A protein surface that mixes exposed backbone, small polar side chains and greasy patches poses a chemical problem: a binder must cover the nonpolar parts while replacing the hydrogen bonds that the polar parts make with water. Here that surface belongs to a SLAP domain-containing protein from Lederbergia citrea, and the binder is a helical miniprotein of 92 residues.

Target sequence, possibly one domain of the protein: MEKYRIHYHPMWEKTLSESQKSTYEELVQTVKPEDNQLTVKVVYGTYKRNGGFVITVFLNNGFKHAITVEKARVSVLDRDGKIIASDNFEPYLYINARSFQPWSFVFSKESVLQNNAELDSLQVTIEIK

Starting binder: NNGPLTPLQEPNARMARIMARHVKQFEAEVDELLSKGGENAEETRERLLHEAKGAADMAEDAIGATASFANLKAAFSDLKRRAKKLLKRLRS

This is the structural model for those sequences.
């Protein structure tokens, strides 16, 4: 089975340390690629001090061609499937064919619907627009 | 089984182990740098500063993400503390 490669957004490439990249590369080795679709796997999520929320994910491009995610609705769900945070994003992400890309979606306080959710069973949905 | 050890919990435990290996290596490299210096000491110091900052930032995020799991929260808190200590040692 051929492994997907990990690919970083240019700003992440410039700012991540080598051990941060190594950590993502080791974590992604346990993520099963899913062909012919875009999928999302949660790495972790946490509240910000200002009441916002951040969710870090692997975006998995299972297509045989690069895609660009221009606009997406992203929702973070708790273990019961209820929304913790949801918003529309315009990340304009270029994701190489058959590759993983780590990314963080940052929700402002106004987009957070639960302030004290359990963070141990987070799910993320992404609707490409 | 999405019970007590959900898929999200297992990756965080793996992340803590990976980060602990890195921080231990940085501690050894800082010890050697500060005791011996060596060739390219300034480049090594700048690299280790960047690594320690990255470790502290990643540990900080993980502390919040694992707040409901005392053992994981403690592990990431320890990693953050160790990374920040490295930053102080490198800047002094």

All structures and outcomes here are computed, and none has been confirmed by experiment. Each step edits the binder and is compared with the working design, the best one so far.

Step 1. Glu51, in the binder's second helix, hydrogen-bonds to target Ser17 and Ser19 and to the backbone of target Glu18 and Ser19. What does Glu51→Thr do?

Prediction: Affinity is much lower in the calculation, which cannot place the binder reliably. Threonine is probably too short to reach those partners, and it lacks the charge. The starting binder remains the working design.

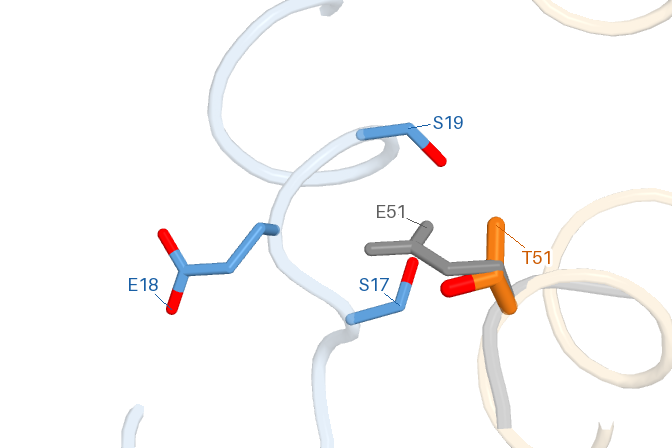
Glu51→Thr, laid onto the earlier pose beside target Ser17, Glu18 and Ser19, with the old side chain gray, the new one orange and target residues blue. The close-ups each come from a single predicted structure, whose polar contacts are dashed; a bond that most other predictions lack is treated as absent in the text.

Step 2. In the first helix, Asn12 grazes target Val43 and Tyr44, and Phe26 rests on target Ser19. In the second, Met58 lies against target Gln20, Thr23 and Tyr24. How does Asn12→Met + Phe26→Tyr + Met58→Tyr fare?

Prediction: The combination is strongly disfavored by the calculation, and no dependable binding arrangement emerges. A rigid ring may fit poorly where flexible Met58 sat, but any of the edits could be responsible. None is kept.

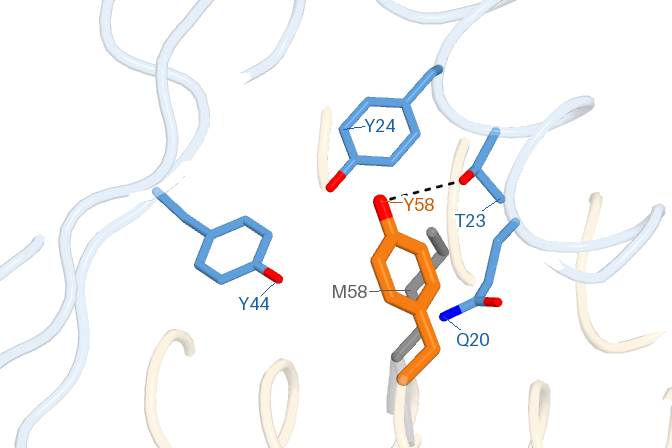
Met58→Tyr with target Gln20, Thr23, Tyr24 and Tyr44.

Step 3. What happens when Glu51→His offers a ring to Glu51's partners, target Ser17, Glu18 and Ser19?

Prediction: Predicted affinity is far lower, and the binder's position becomes uncertain. Histidine can hydrogen-bond, but its mostly neutral ring presumably cannot reproduce the geometry of a carboxylate. Glu51 stays.

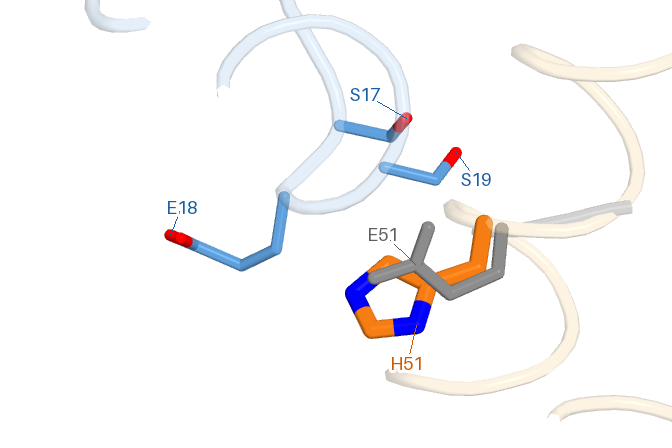
Glu51→His with target Ser17, Glu18 and Ser19.

Step 4. Glu51→Gln preserves the length and shape of the side chain that bonds to target Ser17, Glu18 and Ser19. How does the amide compare with the acid?

Prediction: The calculation heavily disfavors it and finds no trustworthy complex, so it is dropped. Reach alone seems insufficient. Target Glu18 and Ser19 begin a helix, where exposed backbone NH groups tend to welcome a negative charge. Glutamine removes that charge and turns an acceptor into a donor.

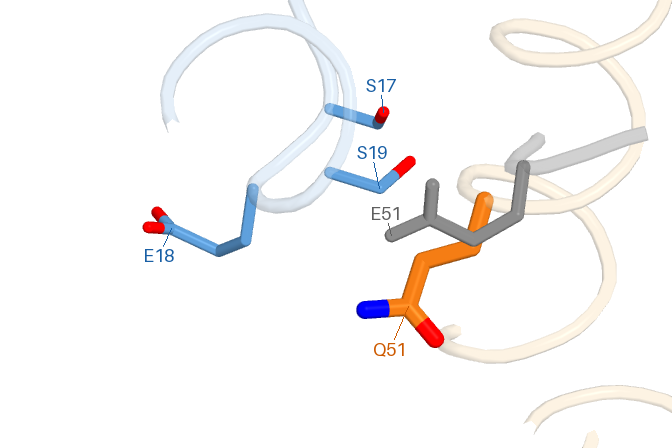
Glu51→Gln with target Ser17, Glu18 and Ser19.

Step 5. Binder Ile18, in the first helix, touches target Thr23 and Glu26. Glu51 holds the target's Ser17 to Ser19 stretch, and loop residue Phe69 leans on target Asp120. What follows from Ile18→Lys + Glu51→Lys + Phe69→Leu?

Prediction: Predicted affinity is much lower, with no settled placement, and the set is discarded. Losing Glu51 could be enough to explain this, so little can be learned about the other edits.

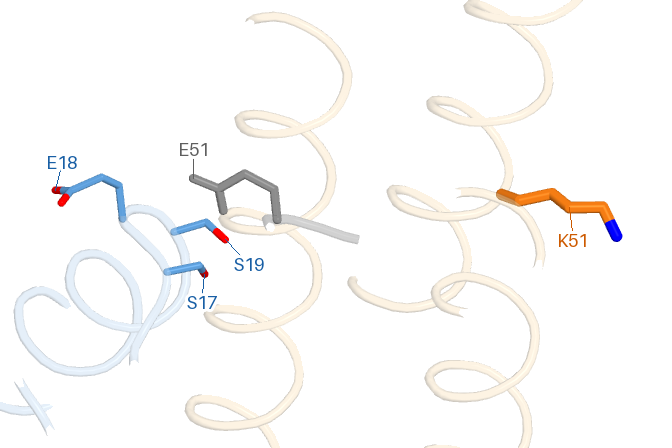
Glu51→Lys, laid onto the earlier pose, with target Ser17, Glu18 and Ser19.

Step 6. Glu51→Gly removes the side chain facing target Ser17, Glu18 and Ser19 altogether. What is the effect?

Prediction: Glycine is strongly disfavored by the calculation, and the docking is unreliable. It cannot clash, which suggests that the trouble at this position is the missing carboxylate, although glycine may also loosen the helix. Glu51 is retained.

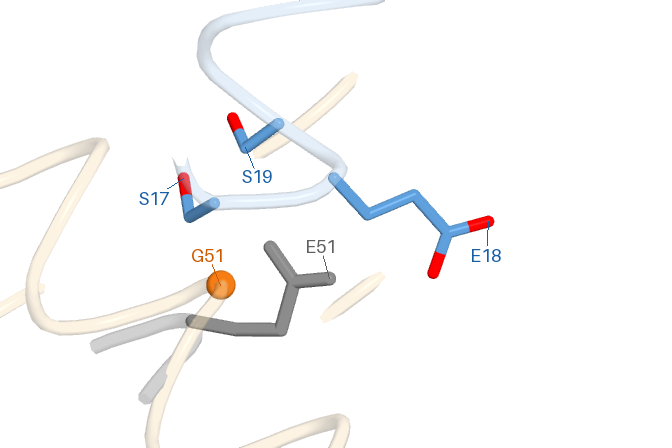
Glu51→Gly with target Ser17, Glu18 and Ser19.

Step 7. Next door, binder His50 hydrogen-bonds to the backbone of target Thr15 and lies against target Ser17. What comes of His50→Val?

Prediction: Predicted affinity is lower, and the edit is set aside. Valine only brushes target Ser17 and has no polar group for Thr15, the likely cost. Elsewhere, binder Glu51 gains contact with target Glu18 and the backbone of binder Gly64 bonds to target Thr46, while binder Asp61 loses its hydrogen bond to target Tyr44.

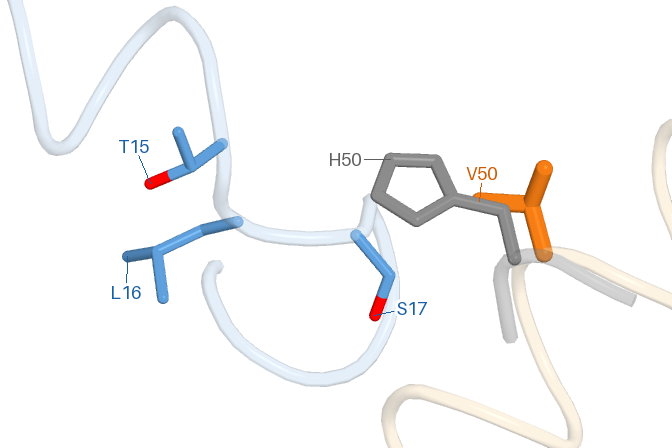
His50→Val with target Thr15, Leu16 and Ser17.

Step 8. Glu51→Leu puts a hydrocarbon of similar bulk where the acid meets target Ser17, Glu18 and Ser19. How does the site respond?

Prediction: A much lower affinity is predicted, and the model cannot say where the binder sits. Leucine would probably shield polar groups from water without giving them any partner. It is not adopted.

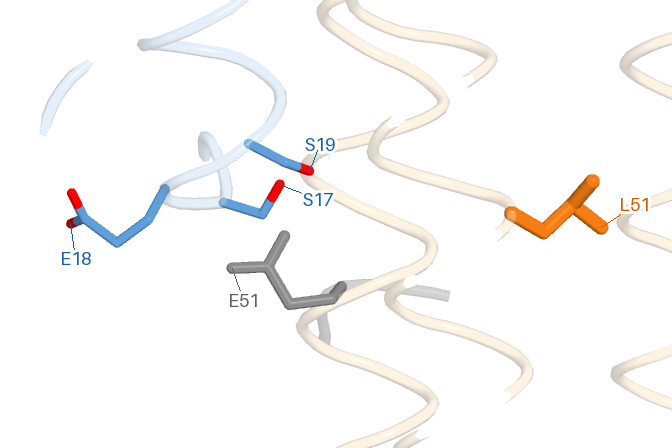
Glu51→Leu, laid onto the earlier pose, with target Ser17, Glu18 and Ser19.

Step 9. What does Glu51→Lys do alone, reversing the charge presented to target Ser17, Glu18 and Ser19?

Prediction: It is sharply disfavored by the calculation, again without a credible complex. Lysine donates hydrogen bonds where an acceptor appears to be needed, and this edit alone could account for step 5. The working design is still the starting binder.

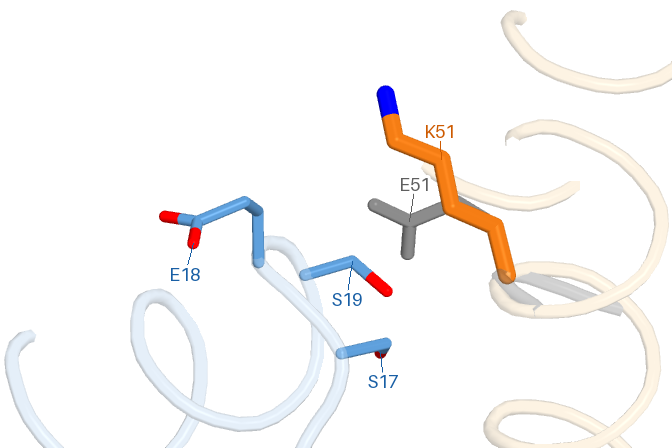
Glu51→Lys alone, laid onto the earlier pose, with target Ser17, Glu18 and Ser19.

Step 10. Gly54, in the binder's second helix, hydrogen-bonds through its backbone to target Gln20. What does the added methyl group of Gly54→Ala do?

Prediction: Modelled affinity is lower, so glycine stays. Alanine touches target Gln20, but the backbone bond disappears, as do binder Met58's contact with Gln20 and binder Asp61's bond to target Tyr44. Even a methyl group seems to hinder the helix's close approach.

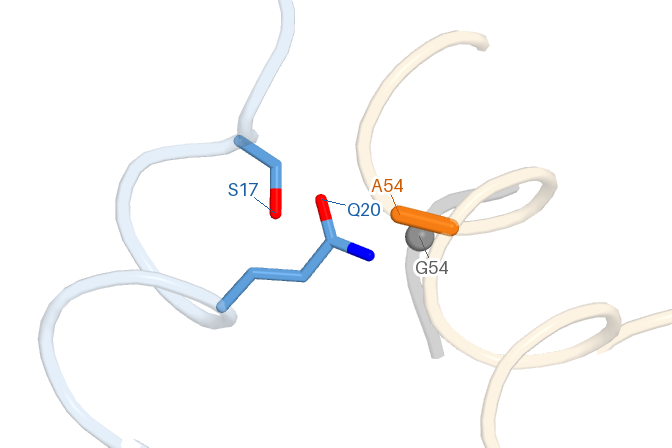
Gly54→Ala with target Ser17 and Gln20.

Step 11. Binder Met15, in the first helix, contacts target Leu27 and Tyr44. Binder Asp61 both touches and hydrogen-bonds to that tyrosine, and binder Phe69 meets target Asp120. Where does Met15→Ser + Asp61→Ser + Phe69→Ile lead?

Prediction: Predicted affinity is far lower and the binding mode is unresolved, so the set is left behind. Shortening both side chains around target Tyr44 plausibly strips its cover, though the edits cannot be judged separately.

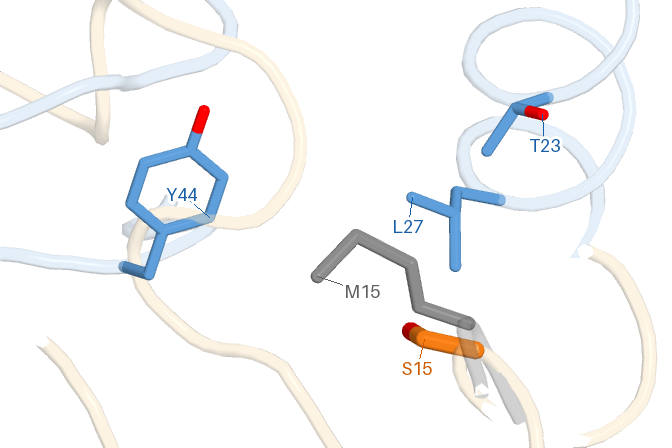
Met15→Ser, laid onto the earlier pose, with target Thr23, Leu27 and Tyr44.

Step 12. Ala74, in the binder's third helix, has no lasting contact with the target. What is the result of Ala74→Ser?

Prediction: The edit is favored by the calculation and joins the working design. Serine makes no steady target contact either, so the contacts do not explain the gain.

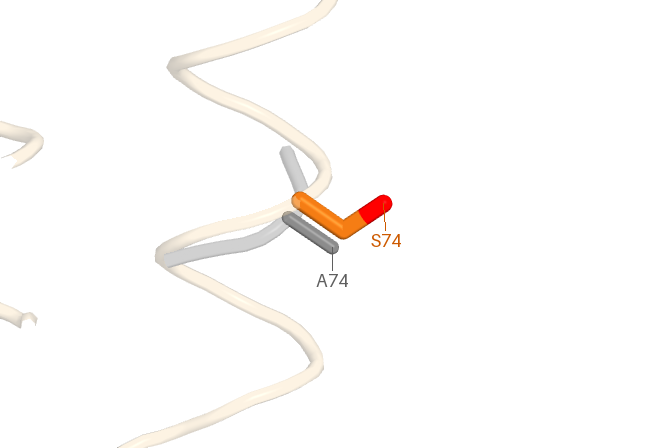
Ala74→Ser, with no target residue close enough to be drawn.

Step 13. Pro11, early in the binder's first helix, makes only glancing contact with target Leu27. How does Pro11→Leu compare?

Prediction: Predicted affinity is much higher, and Leu11 is carried forward. It nestles against target Leu27 and Val43, while binder Gln9 gains contact with target Asp120. The longer nonpolar side chain probably fills a greasy space that proline leaves open.

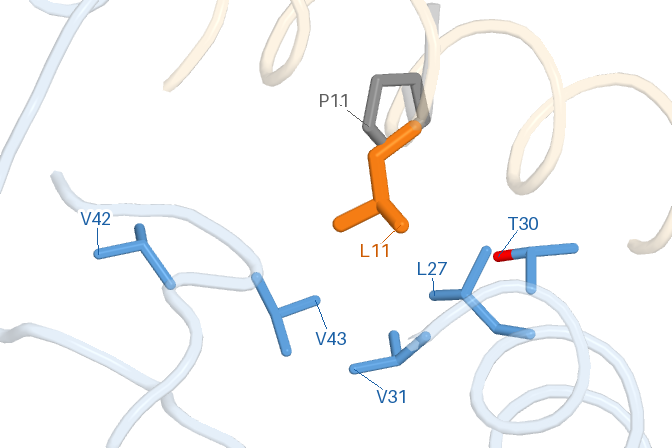
Pro11→Leu with target Leu27, Thr30, Val31, Val42 and Val43.

Step 14. Ala65, in the binder's second helix, sits against target Tyr44. What happens with Ala65→Gln?

Prediction: The calculation strongly disfavors the edit and loses track of how the partners fit. A long polar side chain likely lacks room where a methyl group meets the target's strand. Alanine remains.

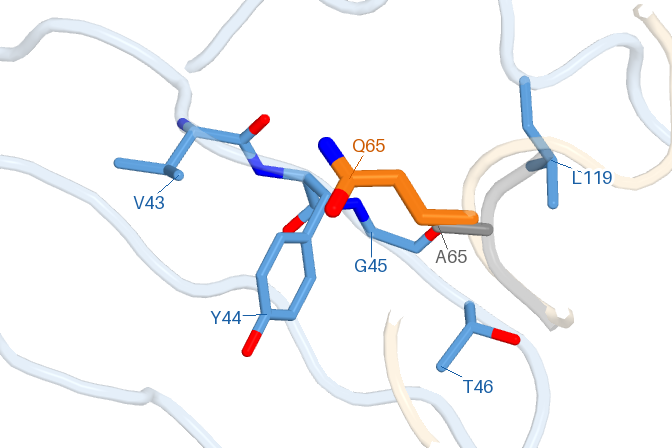
Ala65→Gln, laid onto the earlier pose, with target Val43, Tyr44, Gly45, Thr46 and Leu119.

Step 15. Arg14, in the binder's first helix, lies along target Leu27 and Thr30. What does Arg14→Leu bring?

Prediction: Predicted affinity is about the same, and the working design keeps arginine. Leucine holds the contact with target Leu27 but not Thr30. The hydrocarbon part of either side chain may be enough here, with little role for the charge.

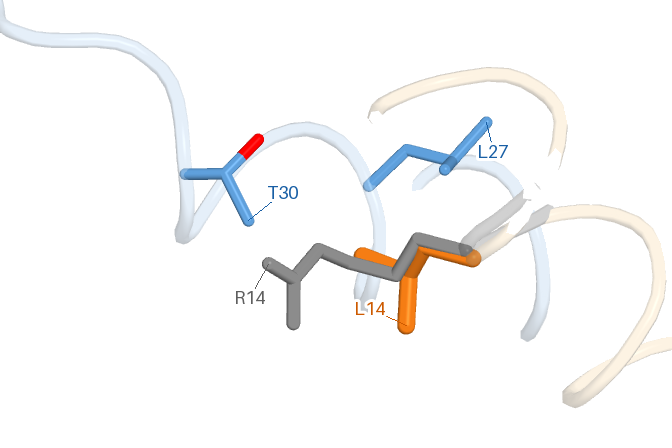
Arg14→Leu with target Leu27 and Thr30.

Step 16. Binder Gln9 touches and hydrogen-bonds to target Asp120, Leu11 meets target Leu27 and Val43, and Gly54's backbone bonds to target Gln20. How does Gln9→Leu + Leu11→Tyr + Gly54→Lys turn out?

Prediction: Computed affinity is far lower, with no convincing arrangement, and nothing is kept. Lys54 is a reasonable suspect, since even alanine is disfavored there. A bulkier residue 11 or the loss of Gln9's amide could also contribute.

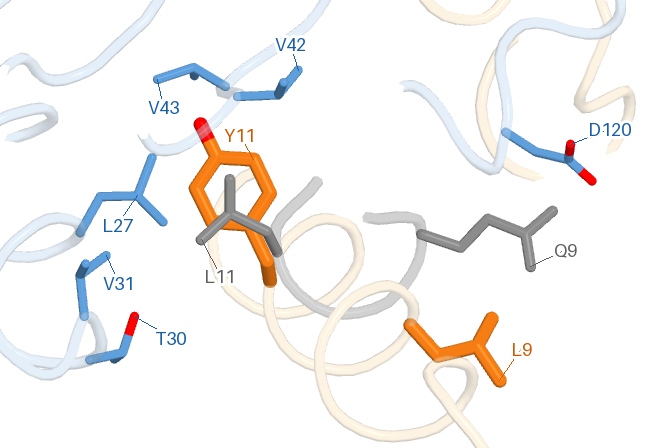
Leu11→Tyr and Gln9→Leu, laid onto the earlier pose, with target Leu27, Thr30, Val31, Val42, Val43 and Asp120.

Step 17. Binder Ala55 and Ala62, in the second helix, and Ala67, in the following loop, make no persistent target contacts. What does Ala55→Met + Ala62→Met + Ala67→Arg do?

Prediction: Higher affinity is predicted, and all three edits enter the working design. Met55 reaches target Ser19 and Gln20, and Met62 covers target Tyr44, which binder Met15 no longer touches. Arg67 lies on target Tyr47 and hydrogen-bonds to target Asn116 and the backbone of Ala117, while binder Ser68 bonds to target Glu118. Long, flexible side chains seem to extend the interface, but no single edit can take the credit.

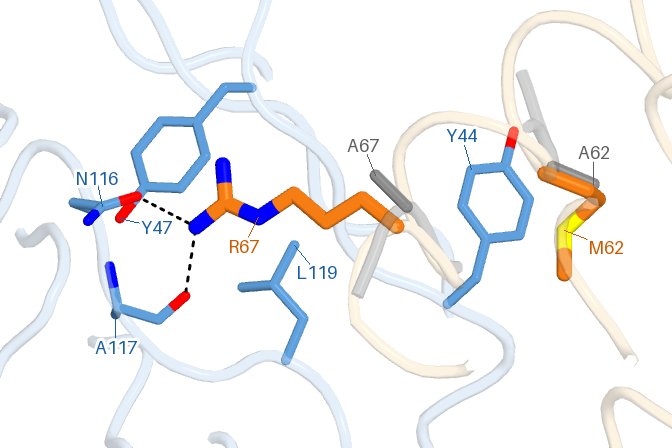
Ala67→Arg and Ala62→Met with target Tyr44, Tyr47, Asn116, Ala117 and Leu119.

Step 18. Glu60, in the binder's second helix, just skims target Arg49. What is the consequence of Glu60→Pro?

Prediction: The calculation is essentially indifferent, and Glu60 stays. Proline has no regular target contact. Binder Asn12 gains a bond to the backbone of target Val43 and binder Arg67 touches target Leu119, while binder Ile18 leaves target Leu27. Glu60 appears to contribute little, although proline within a helix is generally a risk to folding.

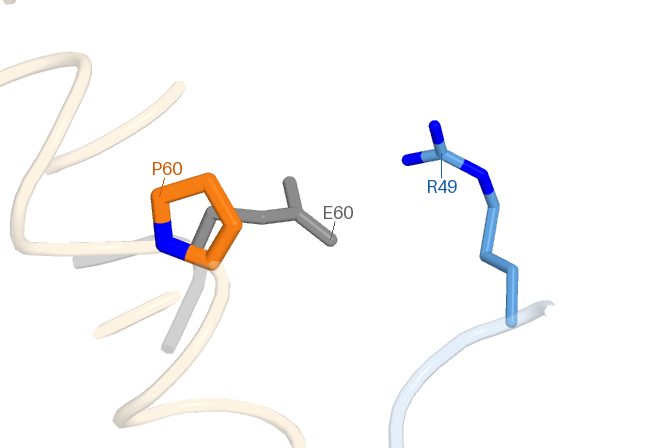
Glu60→Pro with target Arg49.

Step 19. Binder Arg67 rests on target Tyr47 and bonds to target Asn116 and Ala117. How does Arg67→His fare?

Prediction: Predicted affinity is roughly unchanged, and arginine is retained. Histidine maintains none of those contacts, so they appear dispensable. This hints that the methionines matter more in step 17, though neither is tested alone.

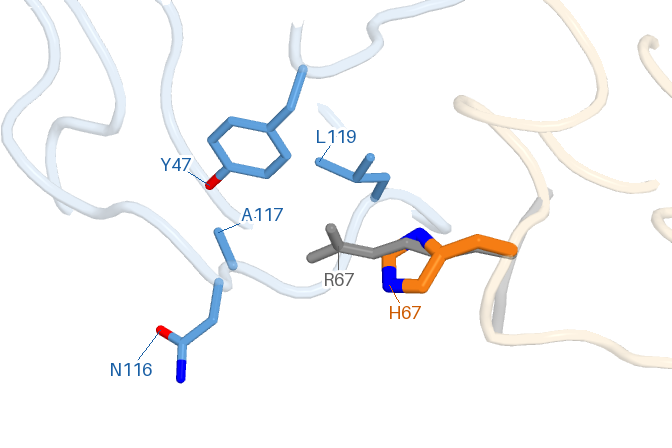
Arg67→His with target Tyr47, Asn116, Ala117 and Leu119.

The best design overall comes from step 17 and carries Pro11→Leu + Ala55→Met + Ala62→Met + Ala67→Arg + Ala74→Ser. Its predicted affinity is much higher than the starting binder's, and its interface is modelled with confidence.

Final binder: NNGPLTPLQELNARMARIMARHVKQFEAEVDELLSKGGENAEETRERLLHEAKGMADMAEDMIGATRSFANLKSAFSDLKRRAKKLLKRLRS

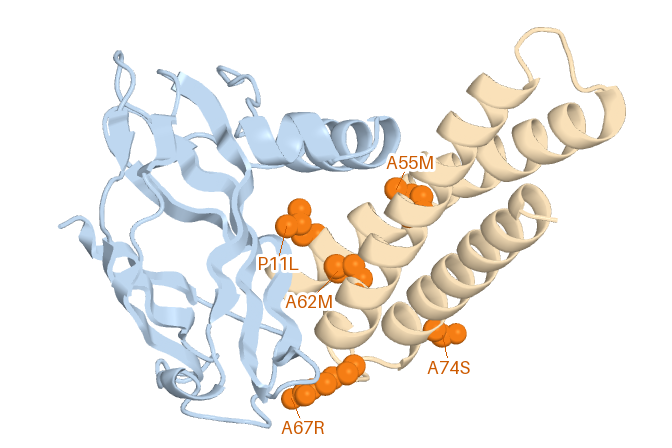
The whole final complex, with the target pale blue, the binder pale orange and side chains that differ from the start as orange spheres.

For this target, the predictions favor a polar anchor combined with well-fitted nonpolar cover. The anchor is binder Glu51, whose carboxylate meets target Ser17 to Ser19 and which no tested replacement matches. Beside it, they favor His50, able to hydrogen-bond to the backbone of target Thr15.

For cover, the predictions favor leucine at binder position 11, facing target Leu27 alongside Met15 and Ile18. Methionines at binder positions 55, 58 and 62 spread over target Ser19, Gln20, Thr23, Tyr24 and Tyr44, and binder Asp61 bonds to that last tyrosine, though these positions are tested only in combinations. Binder positions 14, 60 and 67 tolerate the replacements tried, and Ser74 is favored for no evident reason.

What the predictions disfavor is removing or reversing the charge at binder position 51, trading His50 for a small nonpolar residue, and adding bulk where the binder's second helix comes closest: Gly54 against target Gln20 and Ala65 against target Tyr44.